User: The target is urease subunit beta from Synechococcus sp.: MAPLIPGELIPEPGELELNAGRPVTTISVANGGDRPVQVGSHFHFAEANAALQFDRDAARGQRLDIPAGTAIRFEPGDHRDVNLIPFAGHRRVIGFNGRINGPIDA

The starting antibody Fv, with heavy (HC) and light (LC) chains each numbered sequentially, is: VH: QVQLVQSGAEVKKPGSSVKVSCKASGYTSGFDYYSWVRQAPGQGLEWIGGIIVGFDKTNYNAKFQGRVTITVDKSTTTAYMELSSLRSEDTAVYFCARFDFKRSRNREEVWGQGTTVTVSS VL: DIQMTQSPSSLSASVGDRVTITCKASQSIGFFLAWYQQKPGKAPKFLIYAASNLASGVPDRFSGSGSGTDFTLTISSLQPEDFATYFCQQRDSSPYTFGQGTKLEIK

Here is the predicted structure of the unmutated complex.
């Protein structure tokens, strides 16, 4: 059995996820704003709300490594680590990314 | 390399205030977080609070809320922690630590040498 | 506040030994745990973040593992410079509490 469920066909963000073997990038994220910020599992993390302070270059092409349909809430003034994984697919903001260190678009 | 140099030891009377400084060198990014941690003699570490420099946004341990103020002077790259209404239980070594949000892959958290604050009558 | 409990409170070991120190959180903190080393009279030194990632410049004889509530710091082959007190810290939610520390002494 392939480690991947081939229901891909439709370029639907987050429709198919491949967790095994994806490289994990750990970054620290702080909320410098006055209101909570919530980021969903399939959002392109590098584009998250400008009130969040983190290494956006490192986050490019990646999403939160959390269950589909869930989210992380960033409280004002706090900071915490998050784990990011690459999207699947090529040259897509949201999508299906191949195993790791493939030519993940910058 | 970033280095943090803290102000010297202080002896204070109960009821007074202390302001500890923490100067950073060798770094110019606006993507910094400073935190303050203290350690009473023979005891463990206690987080006091922190500041997100780029947003001038603070977060304090509720235990110290109302008595602590953390600030940063960006022109001198110096963080400050002021603790008021001092009591003998505040006797501790006070540390600052600095984290750079831009260094996700070579993560580094640098600590100052500590500032001893003694509160006694 | 999330309580962090370390075990053991102290231990004695010889150079070359494999040492394991544990840290238990009073509630799940995911992977958001850091480890620090502190020598007497010195500031803590940042060792591990997010449970298992080595900080810059930390020798690979140090490793961390765990998630949820149970975490482990391992030193695979103890060196003379490793005799110190070790602290865990949860980084999941404010206030970012520390464990009480584990003192590692020369046998």
């Amino acid at each position: 059995m392939a480690p991947l469920i081939p229901g891909e066909l439709i370029p639907e963000p987050g429709e198919l996820e491949l967790n095994a073997g994806r490289p994990v990038t750990t970054i620290s994220v702080a909320n410098g704003g006055d209101r909570p910020v919530q980021v969903g599992s399939h959002f392109h993390f590098a584009e998250a709300n400008a009130a969040l302070q983190f290494d956006r270059d490192a986050a490019r092409g990646q999403r939160l490594d959390i269950p589909a349909g869930t989210a992380i809430r960033f409280e004002p003034g706090d900071h915490r680590d998050v784990n990011l994984i690459p999207f699947a697919g090529h040259r897509r903001v949201i999508g299906f990314n191949g195993r790791i260190n493939g030519p993940i678009d910058a | 390399q970033v280095q943090l140099v803290q102000s010297g030891a202080e002896v204070k009377k109960p009821g007074s205030s202390v302001k500890v400084s923490c100067k950073a060198s060798g770094y110019t990014s606006g993507f910094d977080y400073y935190s303050w941690v203290r350690q009473a003699p023979g005891q463990g570490l206690e987080w006091i609070g922190g500041i997100i420099v780029g947003f001038d946004k603070t977060n304090y341990n509720a235990k110290f809320q109302g008595r602590v103020t953390i600030t940063v002077d960006k022109s001198t790259t110096t963080a400050y922690m002021e603790l008021s209404s001092l009591r003998s239980e505040d006797t501790a070594v006070y540390f600052c630590a600095r984290f750079d949000f831009k260094r996700s892959r070579n993560r580094e958290e640098v600590w100052g040498q500590g500032t001893t604050v003694t509160v006694s009558s | 506040d999330i309580q962090m409990t370390q075990s053991p409170s102290s231990l004695s070991a010889s150079v070359g030994d494999r040492v394991t120190i544990t840290c238990k959180a009073s509630q799940s903190i995911g992977f958001f745990l850091a480890w620090y080393q502190q020598k007497p009279g010195k500031a803590p030194k940042f060792l591990i973040y997010a449970a298992s990632n080595l900080a810059s410049g930390v020798p690979d004889r140090f490793s961390g593992s765990g998630s949820g509530t149970d975490f482990t710091l391992t030193i695979s082959s103890l060196q003379p410079e490793d005799f110190a007190t070790y602290f865990c810290q949860q980084r999941d939610s404010s206030p970012y509490t520390f464990g009480q520390g584990t003192k590692l002494e020369i046998k």

Expert: All structures and binding effects here are predictions, not measurements.

User: How do HC G30D, F99I and F101L together affect binding?

Expert: Negatively, by prediction. In CDR-H3, HC I99 only grazes target S28, where phenylalanine packs, and HC L101 loses target H79. In CDR-H1, HC D30 adds a backbone hydrogen bond to target Q53. Removing both rings may leave this patch underfilled.

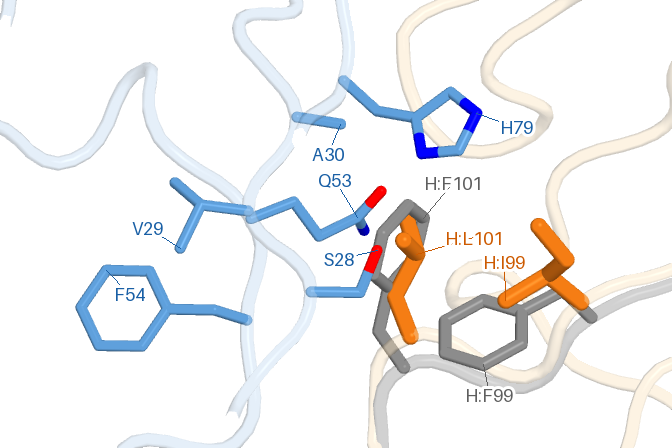
HC F101L and F99I near target S28, A30, Q53 and H79, with old side chains gray, new ones orange and target residues blue. Here and below, any dashes link polar atoms that lie close in one sampled model; the description keeps to bonds found in a majority of the models.

User: Should I worry about binding with HC K57Q, HC T58H and LC S94H?

Expert: Yes, it is predicted to worsen greatly. In CDR-H2, HC Q57 retains lysine's packing but loses the salt bridge to target D34. HC H58 gives up a faint touch on target G77, and LC H94 in CDR-L3 merely brushes that loop. The lost charge pair is a plausible cause, though it is not isolated.

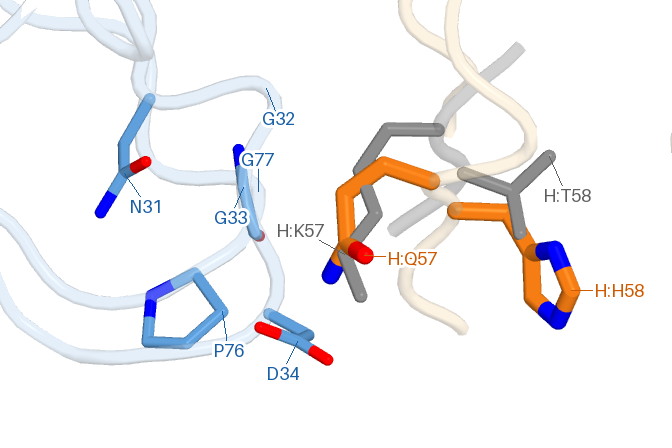
HC K57Q and T58H near target G32, D34, P76 and G77.

User: Is the HC F99N, R105I, R107Y variant a stronger or weaker binder than the incumbent?

Expert: Weaker, as modelled. Within CDR-H3, HC N99 lets go of target S28, while HC I105 gains only glancing contacts. HC Y107 rests against target S28 and D81 but lacks arginine's salt bridge to that aspartate and hydrogen bond to the target T26 backbone. The new packing may not repay those losses.

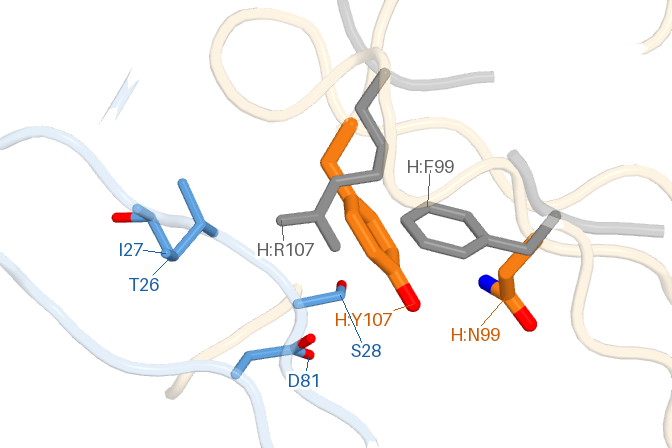
HC R107Y and F99N near target T26, S28 and D81.

User: Explain whether HC F99H gains or loses affinity.

Expert: It gains a little predicted affinity and becomes the incumbent. Histidine preserves the packing against target S28, hydrogen-bonds to it and also reaches target H79. A polar ring seems to suit this polar strand surface.

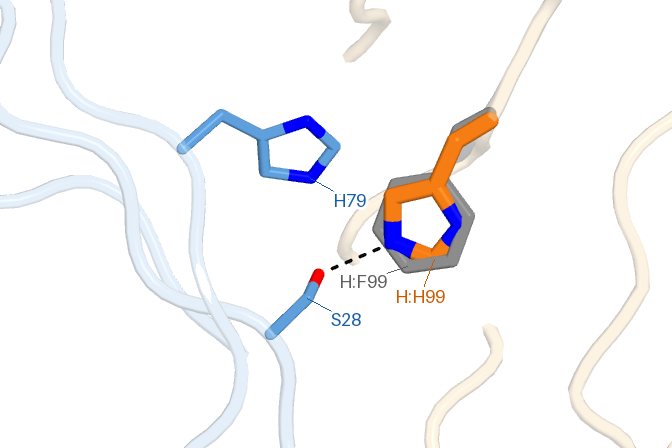
HC F99H with target S28 and H79.

User: Tell me plainly whether LC N53T helps or harms binding.

Expert: It harms predicted binding. This CDR-L2 residue keeps its hydrogen bond to target T26 and adds packing, so the local contacts do not explain the drop. Farther away, HC S104 loses target D55 and HC H99 loses target H79, which may contribute.

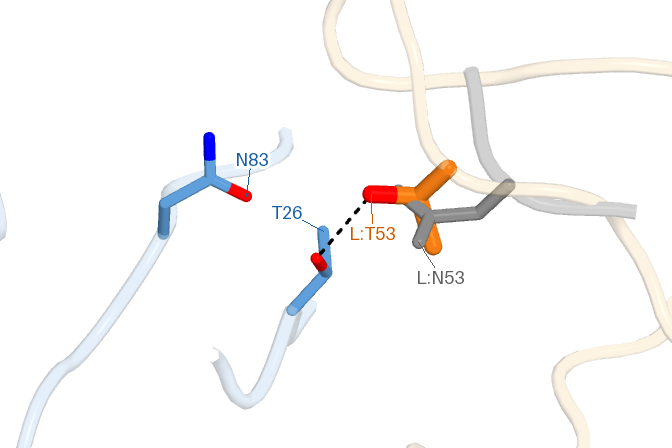
LC N53T with target T26 and N83.

User: HC G30D alone: keep or toss?

Expert: Toss; computed binding worsens. Glycine has no stable contact here, whereas HC D30 makes a backbone hydrogen bond to target Q53. Other contacts come and go, including the loss of LC D92's backbone bond to target R80, without clearly accounting for the result.

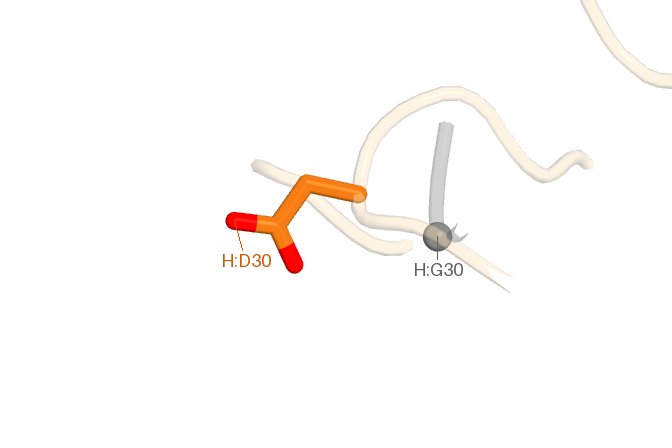
HC G30D, with no target residue near enough to draw.

User: What's the effect of LC N53L?

Expert: Neutral, by prediction, so the incumbent stays. Leucine cannot make asparagine's hydrogen bond to target T26 and packs against it instead, while framework residue LC Y49 loses its contact with that threonine.

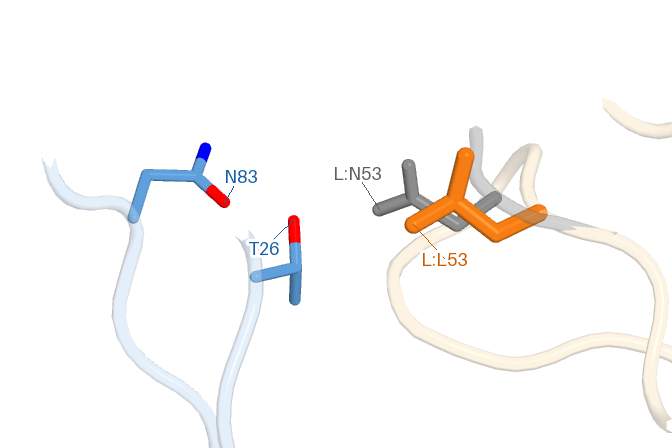
LC N53L with target T26 and N83.

User: Should I worry about LC N53Q?

Expert: No, it is expected to leave binding alone. The longer amide also trades the hydrogen bond to target T26 for packing, suggesting that bond is dispensable. LC N53 stays.

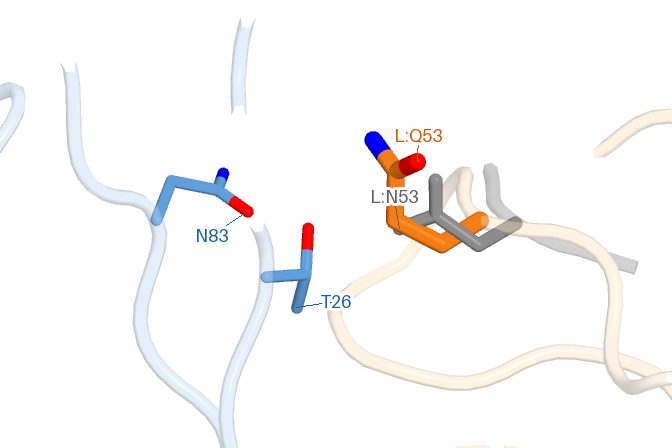
LC N53Q with target T26 and N83.

User: Is the LC F31I, F32N variant stronger or weaker than the incumbent?

Expert: Stronger in the predictions, and both CDR-L1 swaps carry forward. LC I31 covers target V82 and N83 as phenylalanine does. LC N32 stays against target R80 and D81 and adds a hydrogen bond to the latter's backbone. An amide may suit this charged strand better than a nonpolar ring, though this step does not separate the swaps.

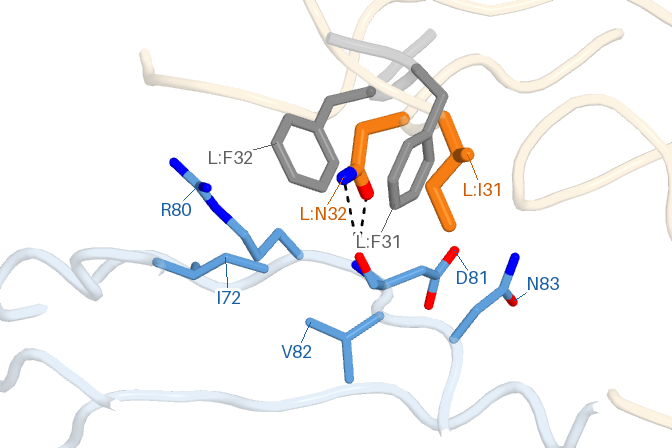
LC F31I and F32N near target R80, D81, V82 and N83.

User: Does HC F101L with R105K gain or lose affinity?

Expert: Neither; modelled affinity is conserved, and the incumbent stands. The smaller HC L101 holds target A30 and Q53 but releases target S28 and H79, so the ring appears optional here. Neither arginine nor lysine at HC 105 engages the target steadily.

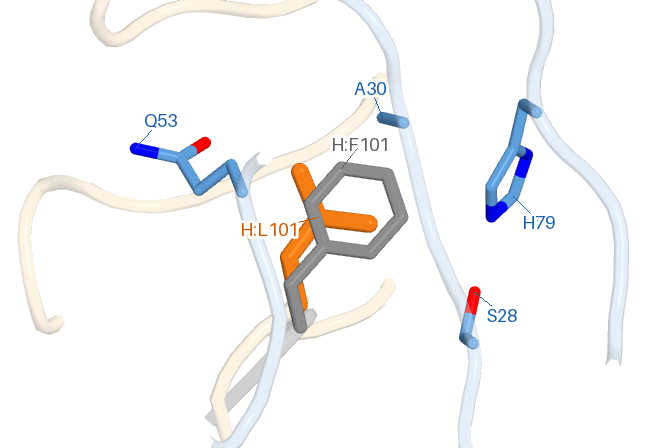
HC F101L near target S28, A30, Q53 and H79, with the old binder overlaid on the new pose.

User: Plainly, does HC F101Y with LC I31H help or harm?

Expert: It harms computed binding. HC Y101 loses target A30 and H79, while LC H31 keeps its packing and adds hydrogen bonds to target N83. Tyrosine's hydroxyl may fit poorly near the alanine, but either swap could be responsible.

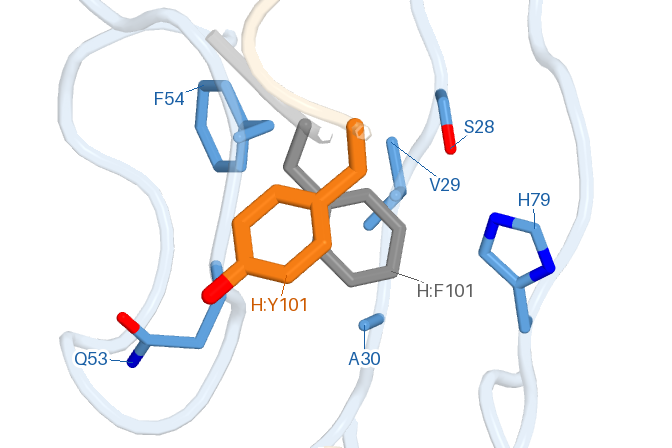
HC F101Y near target S28, A30, Q53 and H79.

User: LC I31F with N32E: keep or toss?

Expert: Either; predicted binding is unaffected, so the incumbent remains. LC F31 extends its packing to target D81. LC E32 keeps the backbone hydrogen bond and gains a salt bridge to target R80, but sits near the negative target D81. Attraction and repulsion may cancel.

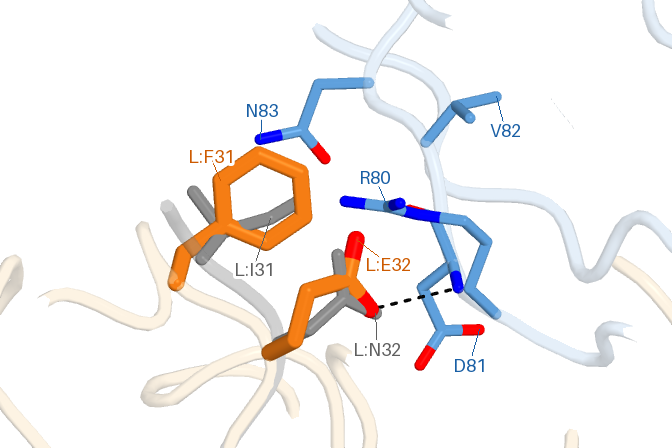
LC N32E and I31F near target R80, D81, V82 and N83.

User: What's the effect of HC G30D, Y33I and F101L?

Expert: Positive, as modelled, and all three join the incumbent. HC D30 turns a faint touch on target Q53 into a backbone hydrogen bond. HC I33 in CDR-H1 takes over tyrosine's packing against target H79, while HC L101 leaves that histidine but keeps its other partners. Smaller side chains may fit better together there. HC Y33I is never tried alone, so the credit belongs to the combination.

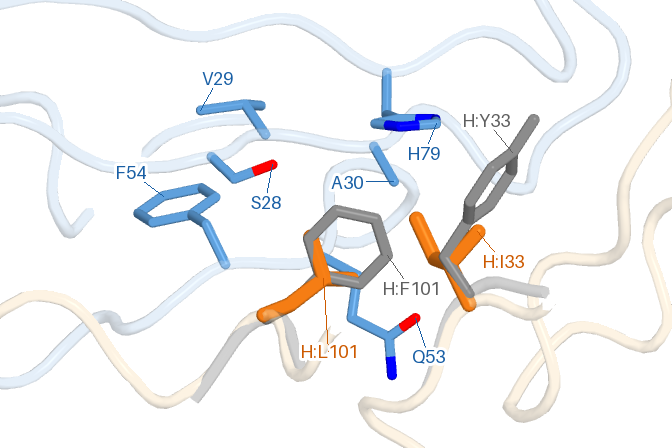
HC F101L and Y33I near target S28, A30, Q53 and H79.

User: Should I worry about HC G54S, HC H99F and LC R91Y?

Expert: No, predicted binding is about level, and the incumbent stays. HC S54 in CDR-H2 hydrogen-bonds to target Q53 and LC Y91 in CDR-L3 to target D81, both from positions with little contact before. HC F99 gives up target S28 and leans on target H79, possibly offsetting those gains.

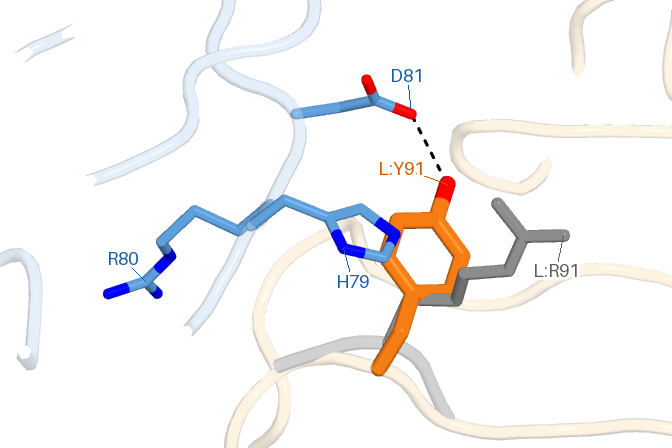
LC R91Y near target H79, R80 and D81.

User: Is the HC F31L, K102A, R105K variant stronger or weaker?

Expert: Weaker, by prediction. In CDR-H1, HC L31 still meets target Q53, and HC 105 remains uninvolved. In CDR-H3, HC A102 hardly reaches target D55, where lysine packs. HC D30 also loses its bond to target Q53. Removing a long, positive side chain beside an aspartate may matter, though it is not isolated.

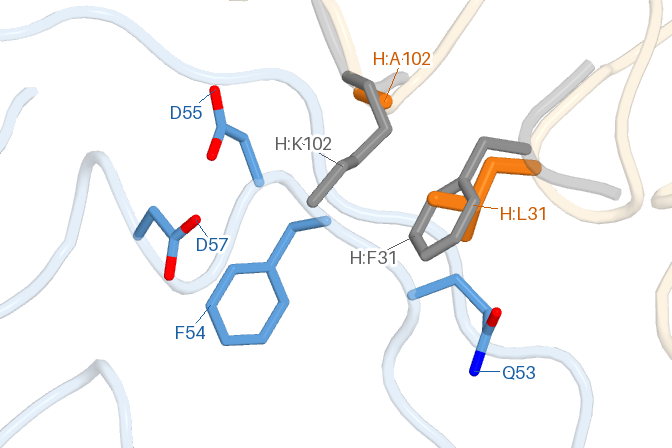
HC F31L and K102A near target Q53, F54, D55 and D57.

User: Which design ranks highest overall?

Expert: The one carrying HC G30D, Y33I, F99H and F101L with LC F31I and F32N. It is predicted to bind far better than the start, with a confidently modelled interface: VH: QVQLVQSGAEVKKPGSSVKVSCKASGYTSDFDIYSWVRQAPGQGLEWIGGIIVGFDKTNYNAKFQGRVTITVDKSTTTAYMELSSLRSEDTAVYFCARHDLKRSRNREEVWGQGTTVTVSS VL: DIQMTQSPSSLSASVGDRVTITCKASQSIGINLAWYQQKPGKAPKFLIYAASNLASGVPDRFSGSGSGTDFTLTISSLQPEDFATYFCQQRDSSPYTFGQGTKLEIK

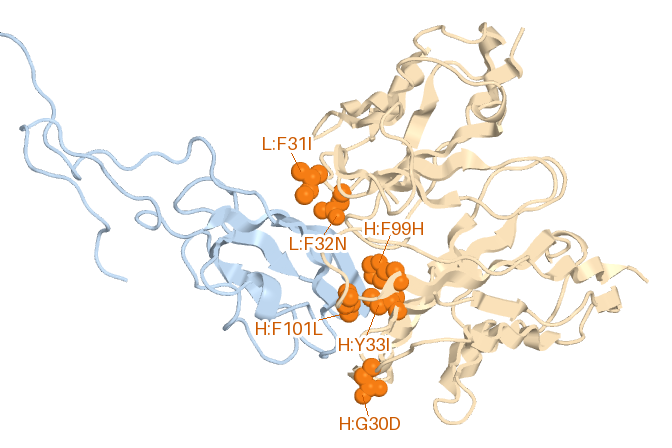
The final complex, with the target pale blue, the binder pale orange and side chains that differ from the start as orange spheres.

User: What does this target want from a binder?

Expert: The predictions favor compact packing over target S28, A30, Q53 and H79: aliphatic side chains at HC 33 and 101, and, by a slight margin, a hydrogen-bonding ring at HC 99. HC F31, I52 and F55 supply neighboring hydrophobic contact. Along target R80 to N83, they favor isoleucine at LC 31 paired with a polar LC 32 that reaches the strand's backbone.

The favored design also matches charges, with HC K57, K102 and R107 facing target D34, D55 and D81 respectively, and LC D92 facing target R80.

The predictions disfavor threonine at LC 53 and HC G30D on its own. Combinations that strip those positive charges, remove the rings at both HC 99 and 101, or pair HC Y101 with LC H31 also fare worse, though individual blame there remains uncertain.